Nanobody designs against a Streptomyces DUF4097 protein

Target, a DUF4097 family beta strand repeat-containing protein from Streptomyces (possibly one domain): MNVEVLVPRTVAVDLRTSGGDVTETFTVTPDRAEGRTSGGDVKIHVPRDSYAVEASTSGGTRKVKVPTDDRSPHRITAHTQGGDVTVAS

Starting nanobody, numbered sequentially along the chain: QVQLQESGGGLVQAGGSLRLSCAASGSIDSFHRMDWDRQAPGKQRELVATIYHSGSTYYADSVKGRFTISRDNAKNTVYLQMNSLKPEDTAVYYCNAKDADDDGKYTDYWGQGTQVTVSS

The two are predicted to dock like this:
């Protein structure tokens, strides 16, 4: 089952599935974005800013295409085991 | 090519205040973040304060509660308000702007620096 969310305001979002994809799209820089699945892809799209990113996959490709800064108050966590993880703006 | 020009440095007695300005030749709203760094003689350059594109801020522990970073996008200028200055704050202060490409790789733009000297 695939889950997609369009988030128009700064919030904390945590979406989880077991086999489906997670897609989160933010129009305002989030305080915290978390996406997790086991079998699918995680895709997190965020506005232009710098982020503290923890992104991992066991079986797929990790693509982090946002500038990172571990000190940033804007935190992104993206994890899967079987699929790809993409964090982009 | 973005150019940054710092101003507002000078000599001040301990306990005093200064406001640094960093004027950009282009729109500062386009940058992912802007920083103030400083370098004292014989020391490594250190981060002092950051303002993110969102307007969120970060401060080094040594300046928390005394320094405030802010910006005016209409004037393409970033500020550092420095209060309760100590001799340890003596340094050249540099403005830095960071922009990133579609792959998240930063390009840094640096100003030439402005000297702040705090006498006891």
């Amino acid at each position: 089952m695939n889950v997609e969310v369009l988030v128009p305001r700064t919030v904390a979002v945590d979406l989880r599935t077991s086999g489906g994809d997670v897609t989160e799209t933010f129009t305002v820089t989030p305080d915290r974005a978390e996406g997790r699945t086991s079998g699918g892809d995680v895709k997190i799209h965020v506005p232009r800013d710098s982020y503290a990113v923890e992104a991992s996959t066991s079986g797929g490709t990790r693509k982090v295409k946002v500038p990172t800064d571990d000190r940033s108050p804007h935190r992104i966590t993206a994890h899967t085991q079987g699929g790809d993880v993409t964090v982009a703006s | 090519q973005v150019q940054l020009q710092e101003s507002g440095g000078g000599l001040v007695q301990a306990g005093g205040s200064l406001r640094l300005s960093c004027a950009a030749s282009g729109s500062i709203d386009s940058f992912h973040r802007m920083d103030w760094d400083r370098q004292a003689p014989g020391k490594q350059r250190e981060l002092v304060a950051t303002i993110y594109h969102s307007g969120s801020t970060y401060y080094a522990d040594s300046v928390k509660g005394r320094f405030t970073i802010s910006r005016d996008n209409a004037k393409n200028t970033v500020y550092l308000q420095m209060n309760s200055l100590k001799p340890e704050d003596t340094a050249v202060y540099y403005c830095n702007a960071k922009d990133a490409d579609d792959d998240g790789k930063y390009t840094d733009y640096w100003g030439q620096g402005t000297q702040v000297t705090v006498s006891s």

Every structure and binding effect described here is a computational prediction, not a measurement.

Design 1. Applied to the starting binder, swapping serine 30 to glycine, tyrosine 52 to arginine and aspartate 99 to glutamate was predicted to be highly detrimental to binding. No reliable pose emerged. In CDR2, Tyr52 had rested against target Ser50, Asp69, Ser72 and Pro73 and hydrogen-bonded to Asp69, so losing its ring was a plausible cause.

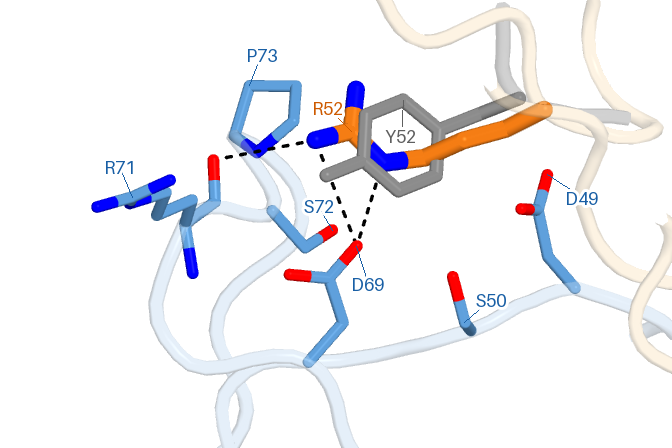
Tyrosine 52 to arginine near target Asp69 and Pro73, with the old side chain gray, the new one orange and the target's residues blue. The close-ups each come from a single predicted structure, whose polar contacts are dashed; a bond that most other predictions lack is treated as absent in the text.

Design 2. Following serine 30 to aspartate, arginine 33 to alanine and serine 56 to asparagine, the modelled complex was far less stable. Its geometry was uncertain. Alanine could not replace the salt bridge from Arg33 in CDR1 to target Asp69, though the other swaps may have contributed.

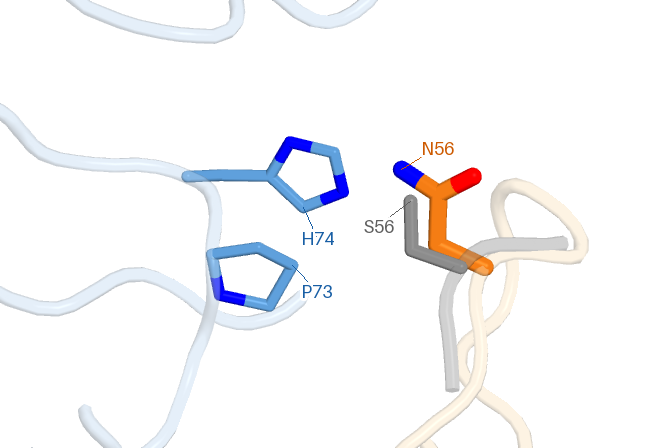
Serine 56 to asparagine beside target Pro73 and His74.

Design 3. The variant with phenylalanine 31 to tryptophan and serine 56 to glutamine showed reduced predicted binding. In CDR1, Phe31 had grazed target Arg48, and tryptophan found no lasting contact. In CDR2, Gln56 lay against target Pro73 and His74 but lacked serine's hydrogen bond to His74. Neither larger side chain added a polar contact.

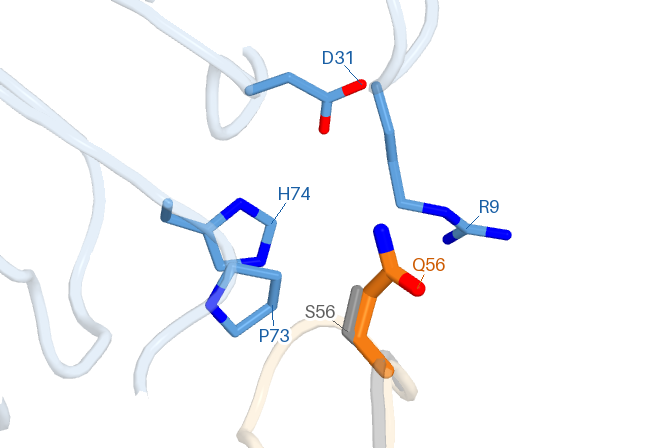
Serine 56 to glutamine with target Pro73 and His74.

Design 4. Swapping serine 30 to asparagine and tyrosine 58 to asparagine was predicted to be roughly neutral for binding. Position 30 lost its backbone hydrogen bond to target Arg48, while position 58 in CDR2 traded packing against target Arg71 for a hydrogen bond to its backbone. The changes may have offset each other. The starting binder remained the current lead.

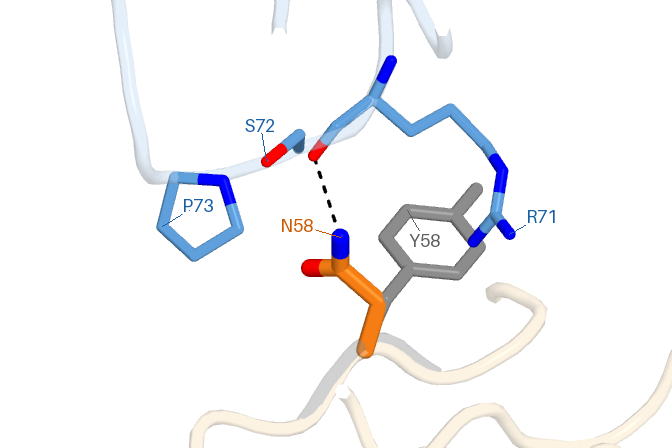
Tyrosine 58 to asparagine beside target Arg71.

Design 5. Following serine 56 to aspartate and aspartate 103 to valine, the computed complex was much less stable. The binder could not be placed reliably. Ser56 had hydrogen-bonded to target His74, and Asp103 in CDR3 had skimmed target Val64 and Lys65. Adding a charge at the first site or removing one at the second could have been responsible.

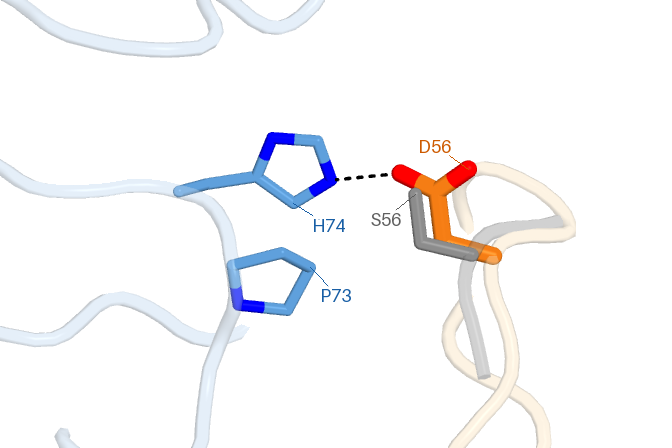
Serine 56 to aspartate beside target Pro73 and His74.

Design 6. The variant with histidine 32 to asparagine, aspartate 102 to serine and tyrosine 106 to tryptophan showed weaker predicted binding. His32 in CDR1 had hydrogen-bonded to target Arg48 and packed against Arg48, Asp49 and Pro67, whereas the smaller asparagine only bonded to the Asp49 backbone. In CDR3, Trp106 covered target Ser50 and Pro67 without tyrosine's hydrogen bond to Ser50, and position 102 stayed marginal. The lost histidine packing was a likely cost.

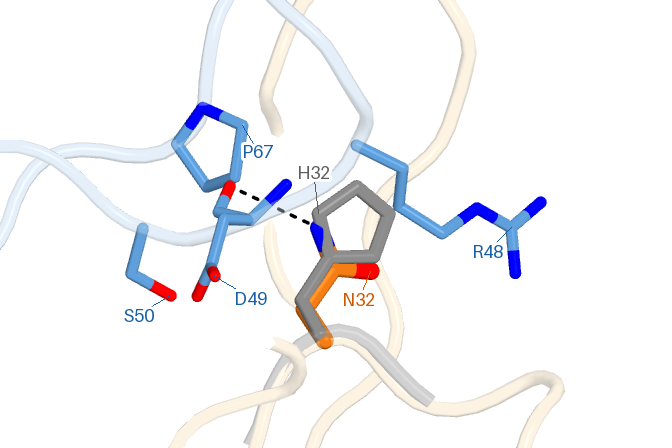
Histidine 32 to asparagine among target Arg48, Asp49, Ser50 and Pro67.

Design 7. Applied together, phenylalanine 31 to glutamine, histidine 53 to lysine and tyrosine 106 to tryptophan were predicted to be detrimental to binding. His53 in CDR2 had packed against target Arg48 and hydrogen-bonded to its backbone. Lysine kept only the contacts with target Asp49, perhaps because its charge suited a neighbouring arginine poorly. Binder Ser30, His32 and Asp99 also lost contacts with target Arg48, and new ones from binder Ala100 and Asp102 apparently did not compensate.

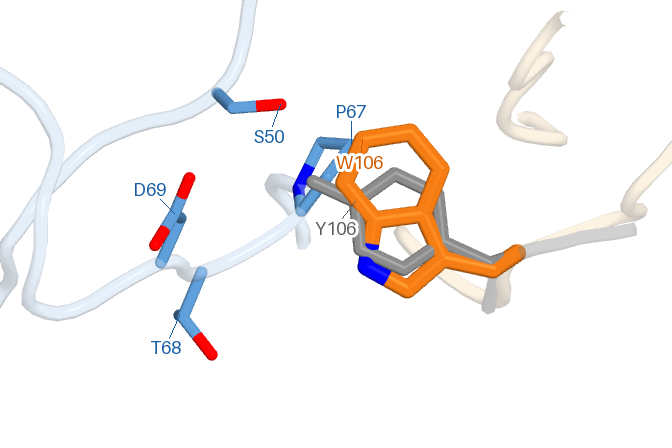
Tyrosine 106 to tryptophan near target Ser50 and Pro67.

Design 8. Following histidine 53 to proline, tyrosine 58 to phenylalanine and tyrosine 106 to methionine, the predicted complex was far less stable. No dependable pose was found. Proline was the main suspect, since it lacks a backbone NH, restricts loop shape, and replaced a residue whose backbone had hydrogen-bonded to target Asp49.

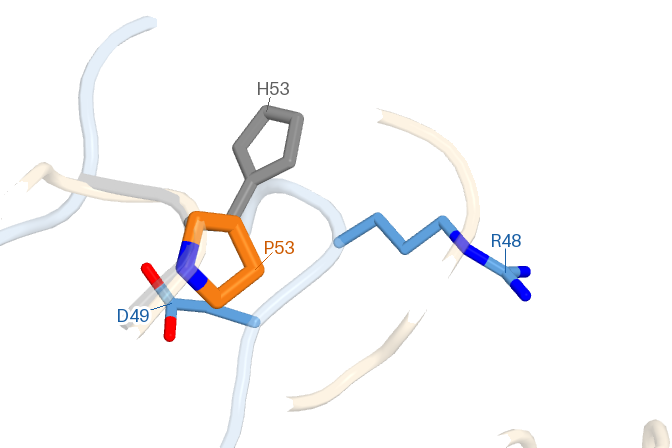
Histidine 53 to proline beside target Arg48 and Asp49.

Design 9. The variant with tyrosine 58 to leucine, aspartate 103 to glutamate and tyrosine 106 to glutamine showed improved predicted binding. Glu103, one methylene longer than aspartate, packed against target Lys65 and formed a salt bridge with it, a plausible source of the gain. Leu58 preserved the packing against target Arg71. Gln106 only brushed target Pro67, and binder His32 took over the hydrogen bond to target Ser50 while ceasing to pack against Arg48. This became the current lead, with all three swaps carried forward.

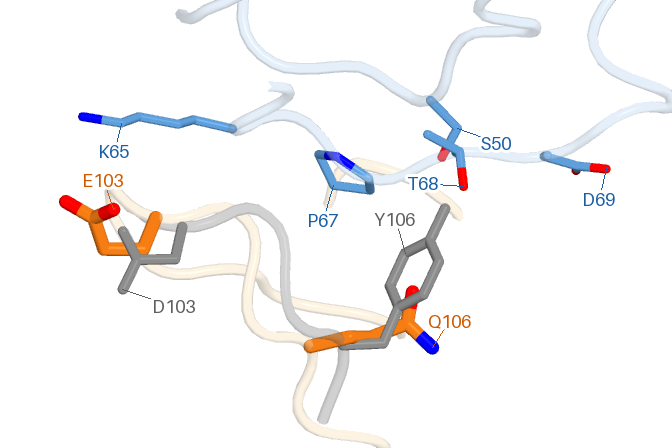
Tyrosine 106 to glutamine and aspartate 103 to glutamate with target Ser50, Lys65 and Pro67.

Design 10. Applied to the current lead, serine 56 to methionine and aspartate 99 to leucine were predicted to be about neutral for binding. Met56 exchanged the hydrogen bond to target His74 for packing against Pro73. Asp99 in CDR3, originally salt-bridged to target Arg48, only grazed it in the current lead, so leucine's lack of contact probably cost little. Neither swap was kept.

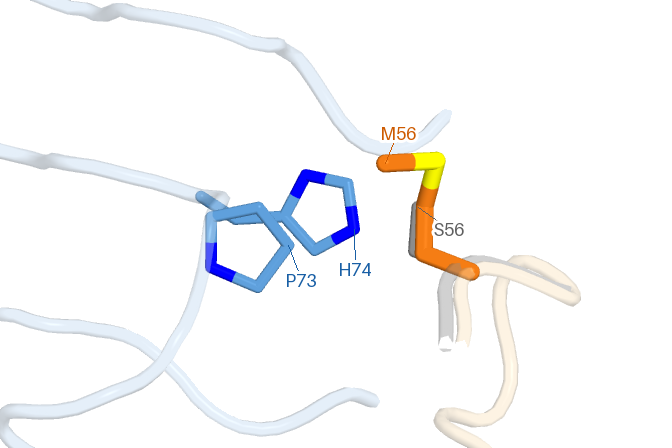
Serine 56 to methionine beside target Pro73 and His74.

Design 11. Following arginine 33 to lysine, alanine 100 to glutamate and glycine 104 to tyrosine, the modelled complex was much less stable. Lys33 kept the salt bridge to target Asp69, and Glu100 kept alanine's contacts with target Arg48 and Pro67. Tyr104 in CDR3 grazed target Val66 alone, where glycine had also skimmed Lys65 and Pro67. These small changes did not explain so large a drop.

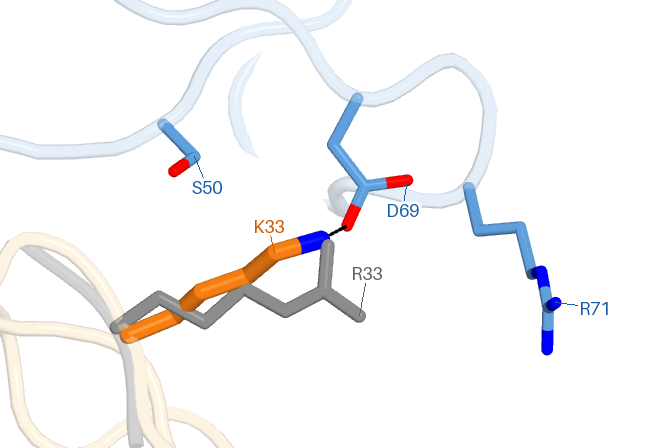
Arginine 33 to lysine near target Asp69 and Arg71.

Design 12. The variant with histidine 53 to tyrosine, glutamate 103 to aspartate and glycine 104 to tyrosine showed greatly reduced predicted binding. Tyr53 lacked the hydrogen bond to the target Arg48 backbone, and the shorter Asp103 lost the salt bridge to target Lys65. Tyr104 packed along target Lys65 to Pro67 and hydrogen-bonded to Ser89, but the added surface apparently could not offset those losses or the loss of glycine's flexibility.

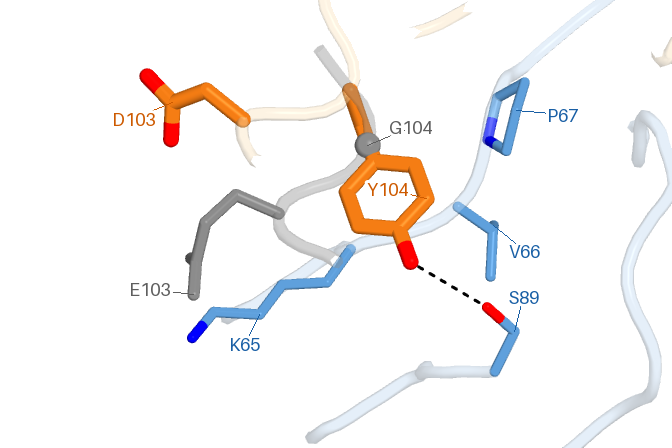
Glycine 104 to tyrosine and glutamate 103 to aspartate with target Lys65, Val66, Pro67 and Ser89.

Design 13. Swapping serine 56 to alanine, leucine 58 to asparagine and aspartate 99 to leucine was predicted to leave binding about the same. Ala56 gave up the hydrogen bond to target His74, Asn58 again bonded to the target Arg71 backbone, and Leu99 made no lasting contact. All three positions seemed fairly tolerant, and the current lead stood.

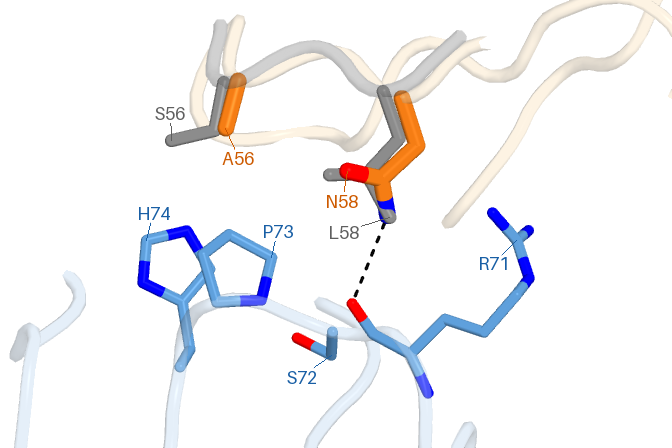
Leucine 58 to asparagine and serine 56 to alanine along target Arg71 to His74.

Design 14. Following serine 30 to threonine, arginine 33 to glycine and tyrosine 52 to threonine, the computed complex was far less stable. It had no trustworthy pose. Both binder side chains that had bonded to target Asp69 were gone, and threonine was probably too small to cover the patch under Tyr52.

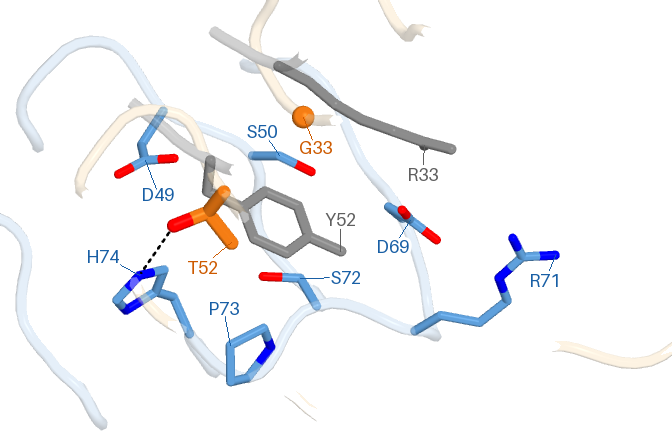
Tyrosine 52 to threonine and arginine 33 to glycine near target Ser50, Asp69 and Pro73.

Design 15. The variant with arginine 33 to valine, glutamate 103 to aspartate and glutamine 106 to tyrosine showed much weaker predicted binding. Nonpolar Val33 only brushed target Ser50, and Asp103 fell short of pairing with target Lys65. Tyr106 regained its contacts with target Ser50 and Pro67, but losing the salt bridges to target Asp69 and Lys65 probably mattered more.

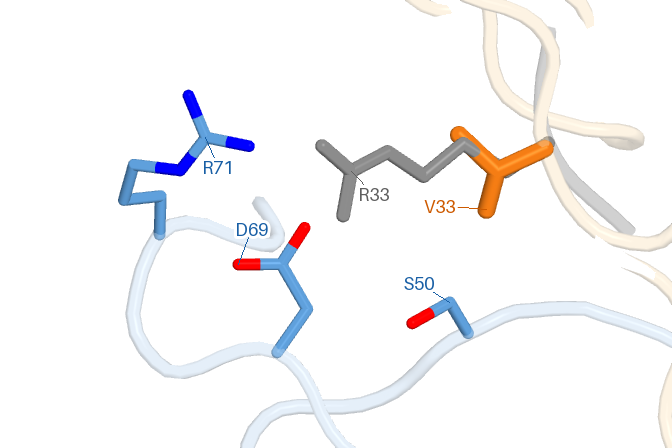
Arginine 33 to valine near target Ser50 and Asp69.

Design 16. Applied together, serine 30 to asparagine, tyrosine 52 to arginine and serine 54 to arginine were predicted to be severely detrimental to binding. No convincing pose resulted. Ser54 in CDR2 had fitted against target Thr29 and His74, hydrogen-bonding to His74 and, through its backbone, to Asp49. Because Asn30 had been tolerated in design 4, the two long, charged arginines were the likelier cause.

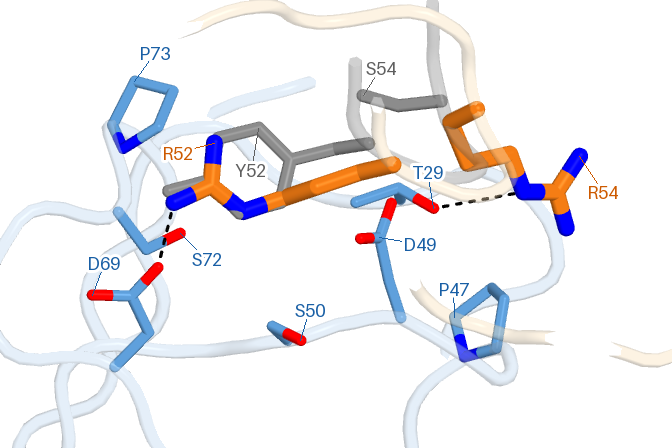
Tyrosine 52 to arginine and serine 54 to arginine near target Thr29, Asp49, Asp69 and Pro73.

Design 17. Following histidine 53 to lysine and glycine 104 to isoleucine, the modelled complex was less stable. Lys53 retained only its backbone hydrogen bond to target Asp49, and Ile104 made no steady contact. Binder Asp101 gained bonds to target Arg48 and Val66, but these apparently did not make up for the histidine or the glycine.

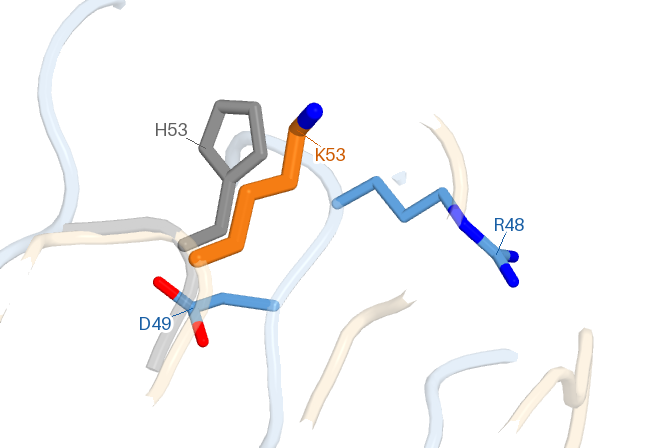
Histidine 53 to lysine beside target Arg48 and Asp49.

Design 18. The variant with arginine 33 to glutamine and aspartate 99 to glutamate showed improved predicted binding. Arg33 had paired with target Asp69 but sat close to the like-charged target Arg71. Neutral Gln33 hydrogen-bonded to both Ser50 and Asp69 of the target, plausibly keeping a polar link without the repulsion. Glu99 made no steady contact, while binder Asp29 gained a salt bridge and a backbone hydrogen bond to target Arg48. Neither swap was tried alone on this background, and both were carried into the new current lead.

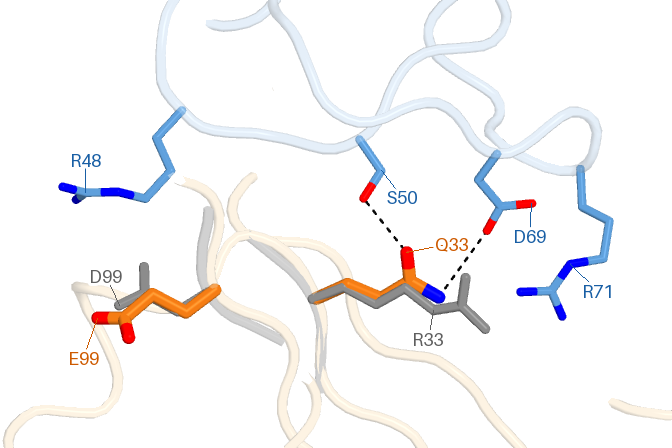
Arginine 33 to glutamine and aspartate 99 to glutamate with target Arg48, Ser50, Asp69 and Arg71.

Design 19. Swapping serine 30 to arginine, tyrosine 52 to glutamate and serine 54 to asparagine was predicted to be strongly detrimental to binding. The pose was unreliable. Arginine near target Arg48 and glutamate near target Asp69 could both have met like charges, and the Tyr52 ring was again missing.

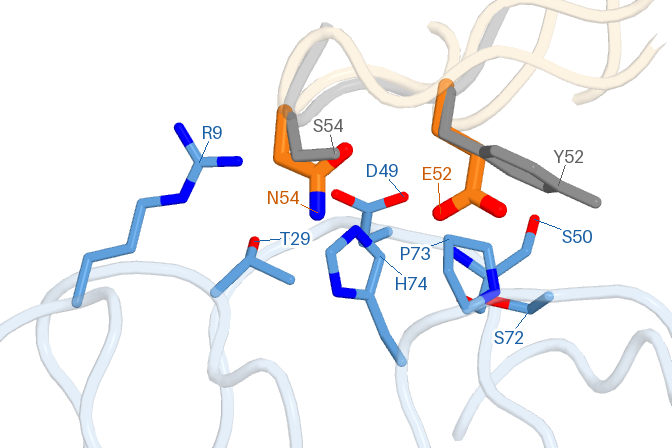
Tyrosine 52 to glutamate and serine 54 to asparagine, laid onto the earlier design's pose, near target Thr29, Asp49, Pro73 and His74.

Design 18 was the best overall, with a confidently modelled interface and far better predicted binding than the start. It carried arginine 33 to glutamine, tyrosine 58 to leucine, aspartate 99 to glutamate, aspartate 103 to glutamate and tyrosine 106 to glutamine.

Final sequence: QVQLQESGGGLVQAGGSLRLSCAASGSIDSFHQMDWDRQAPGKQRELVATIYHSGSTLYADSVKGRFTISRDNAKNTVYLQMNSLKPEDTAVYYCNAKEADDEGKQTDYWGQGTQVTVSS

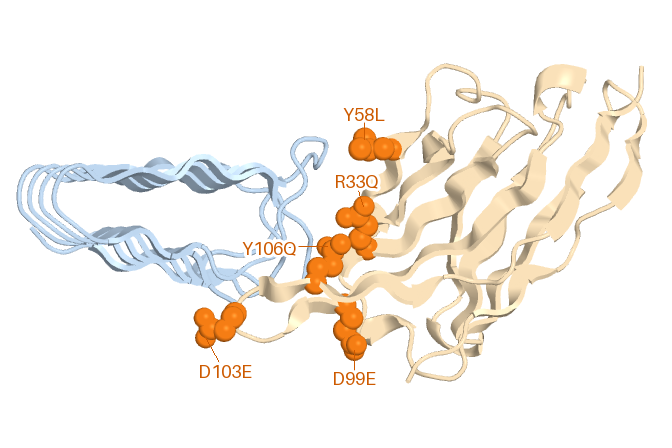
The whole final complex, with the target pale blue, the binder pale orange and side chains that differ from the start as orange spheres.

The predictions favored a binder that gripped the target's loops at Arg48 to Ser50 and Lys65 to Pro73 around a preserved CDR2 core. That core was aromatic Tyr52 over target Ser50, Ser72 and Pro73, His53 against target Arg48 and Asp49, and small, polar Ser54 at target His74. In CDR1 they favored His32 for packing, acidic Asp29 at target Arg48, and a neutral hydrogen-bonding side chain at 33 beside target Asp69 and Arg71. In CDR3 they favored glutamate at 103, long enough to reach target Lys65, followed by glycine at 104. Binder positions 56, 58 and 99 appeared more forgiving.

Although swaps always came in groups and individual blame remained an inference, the predictions argued against replacing binder residues 52 to 54, putting a small nonpolar residue at 33, shortening 103 or adding bulk at 104.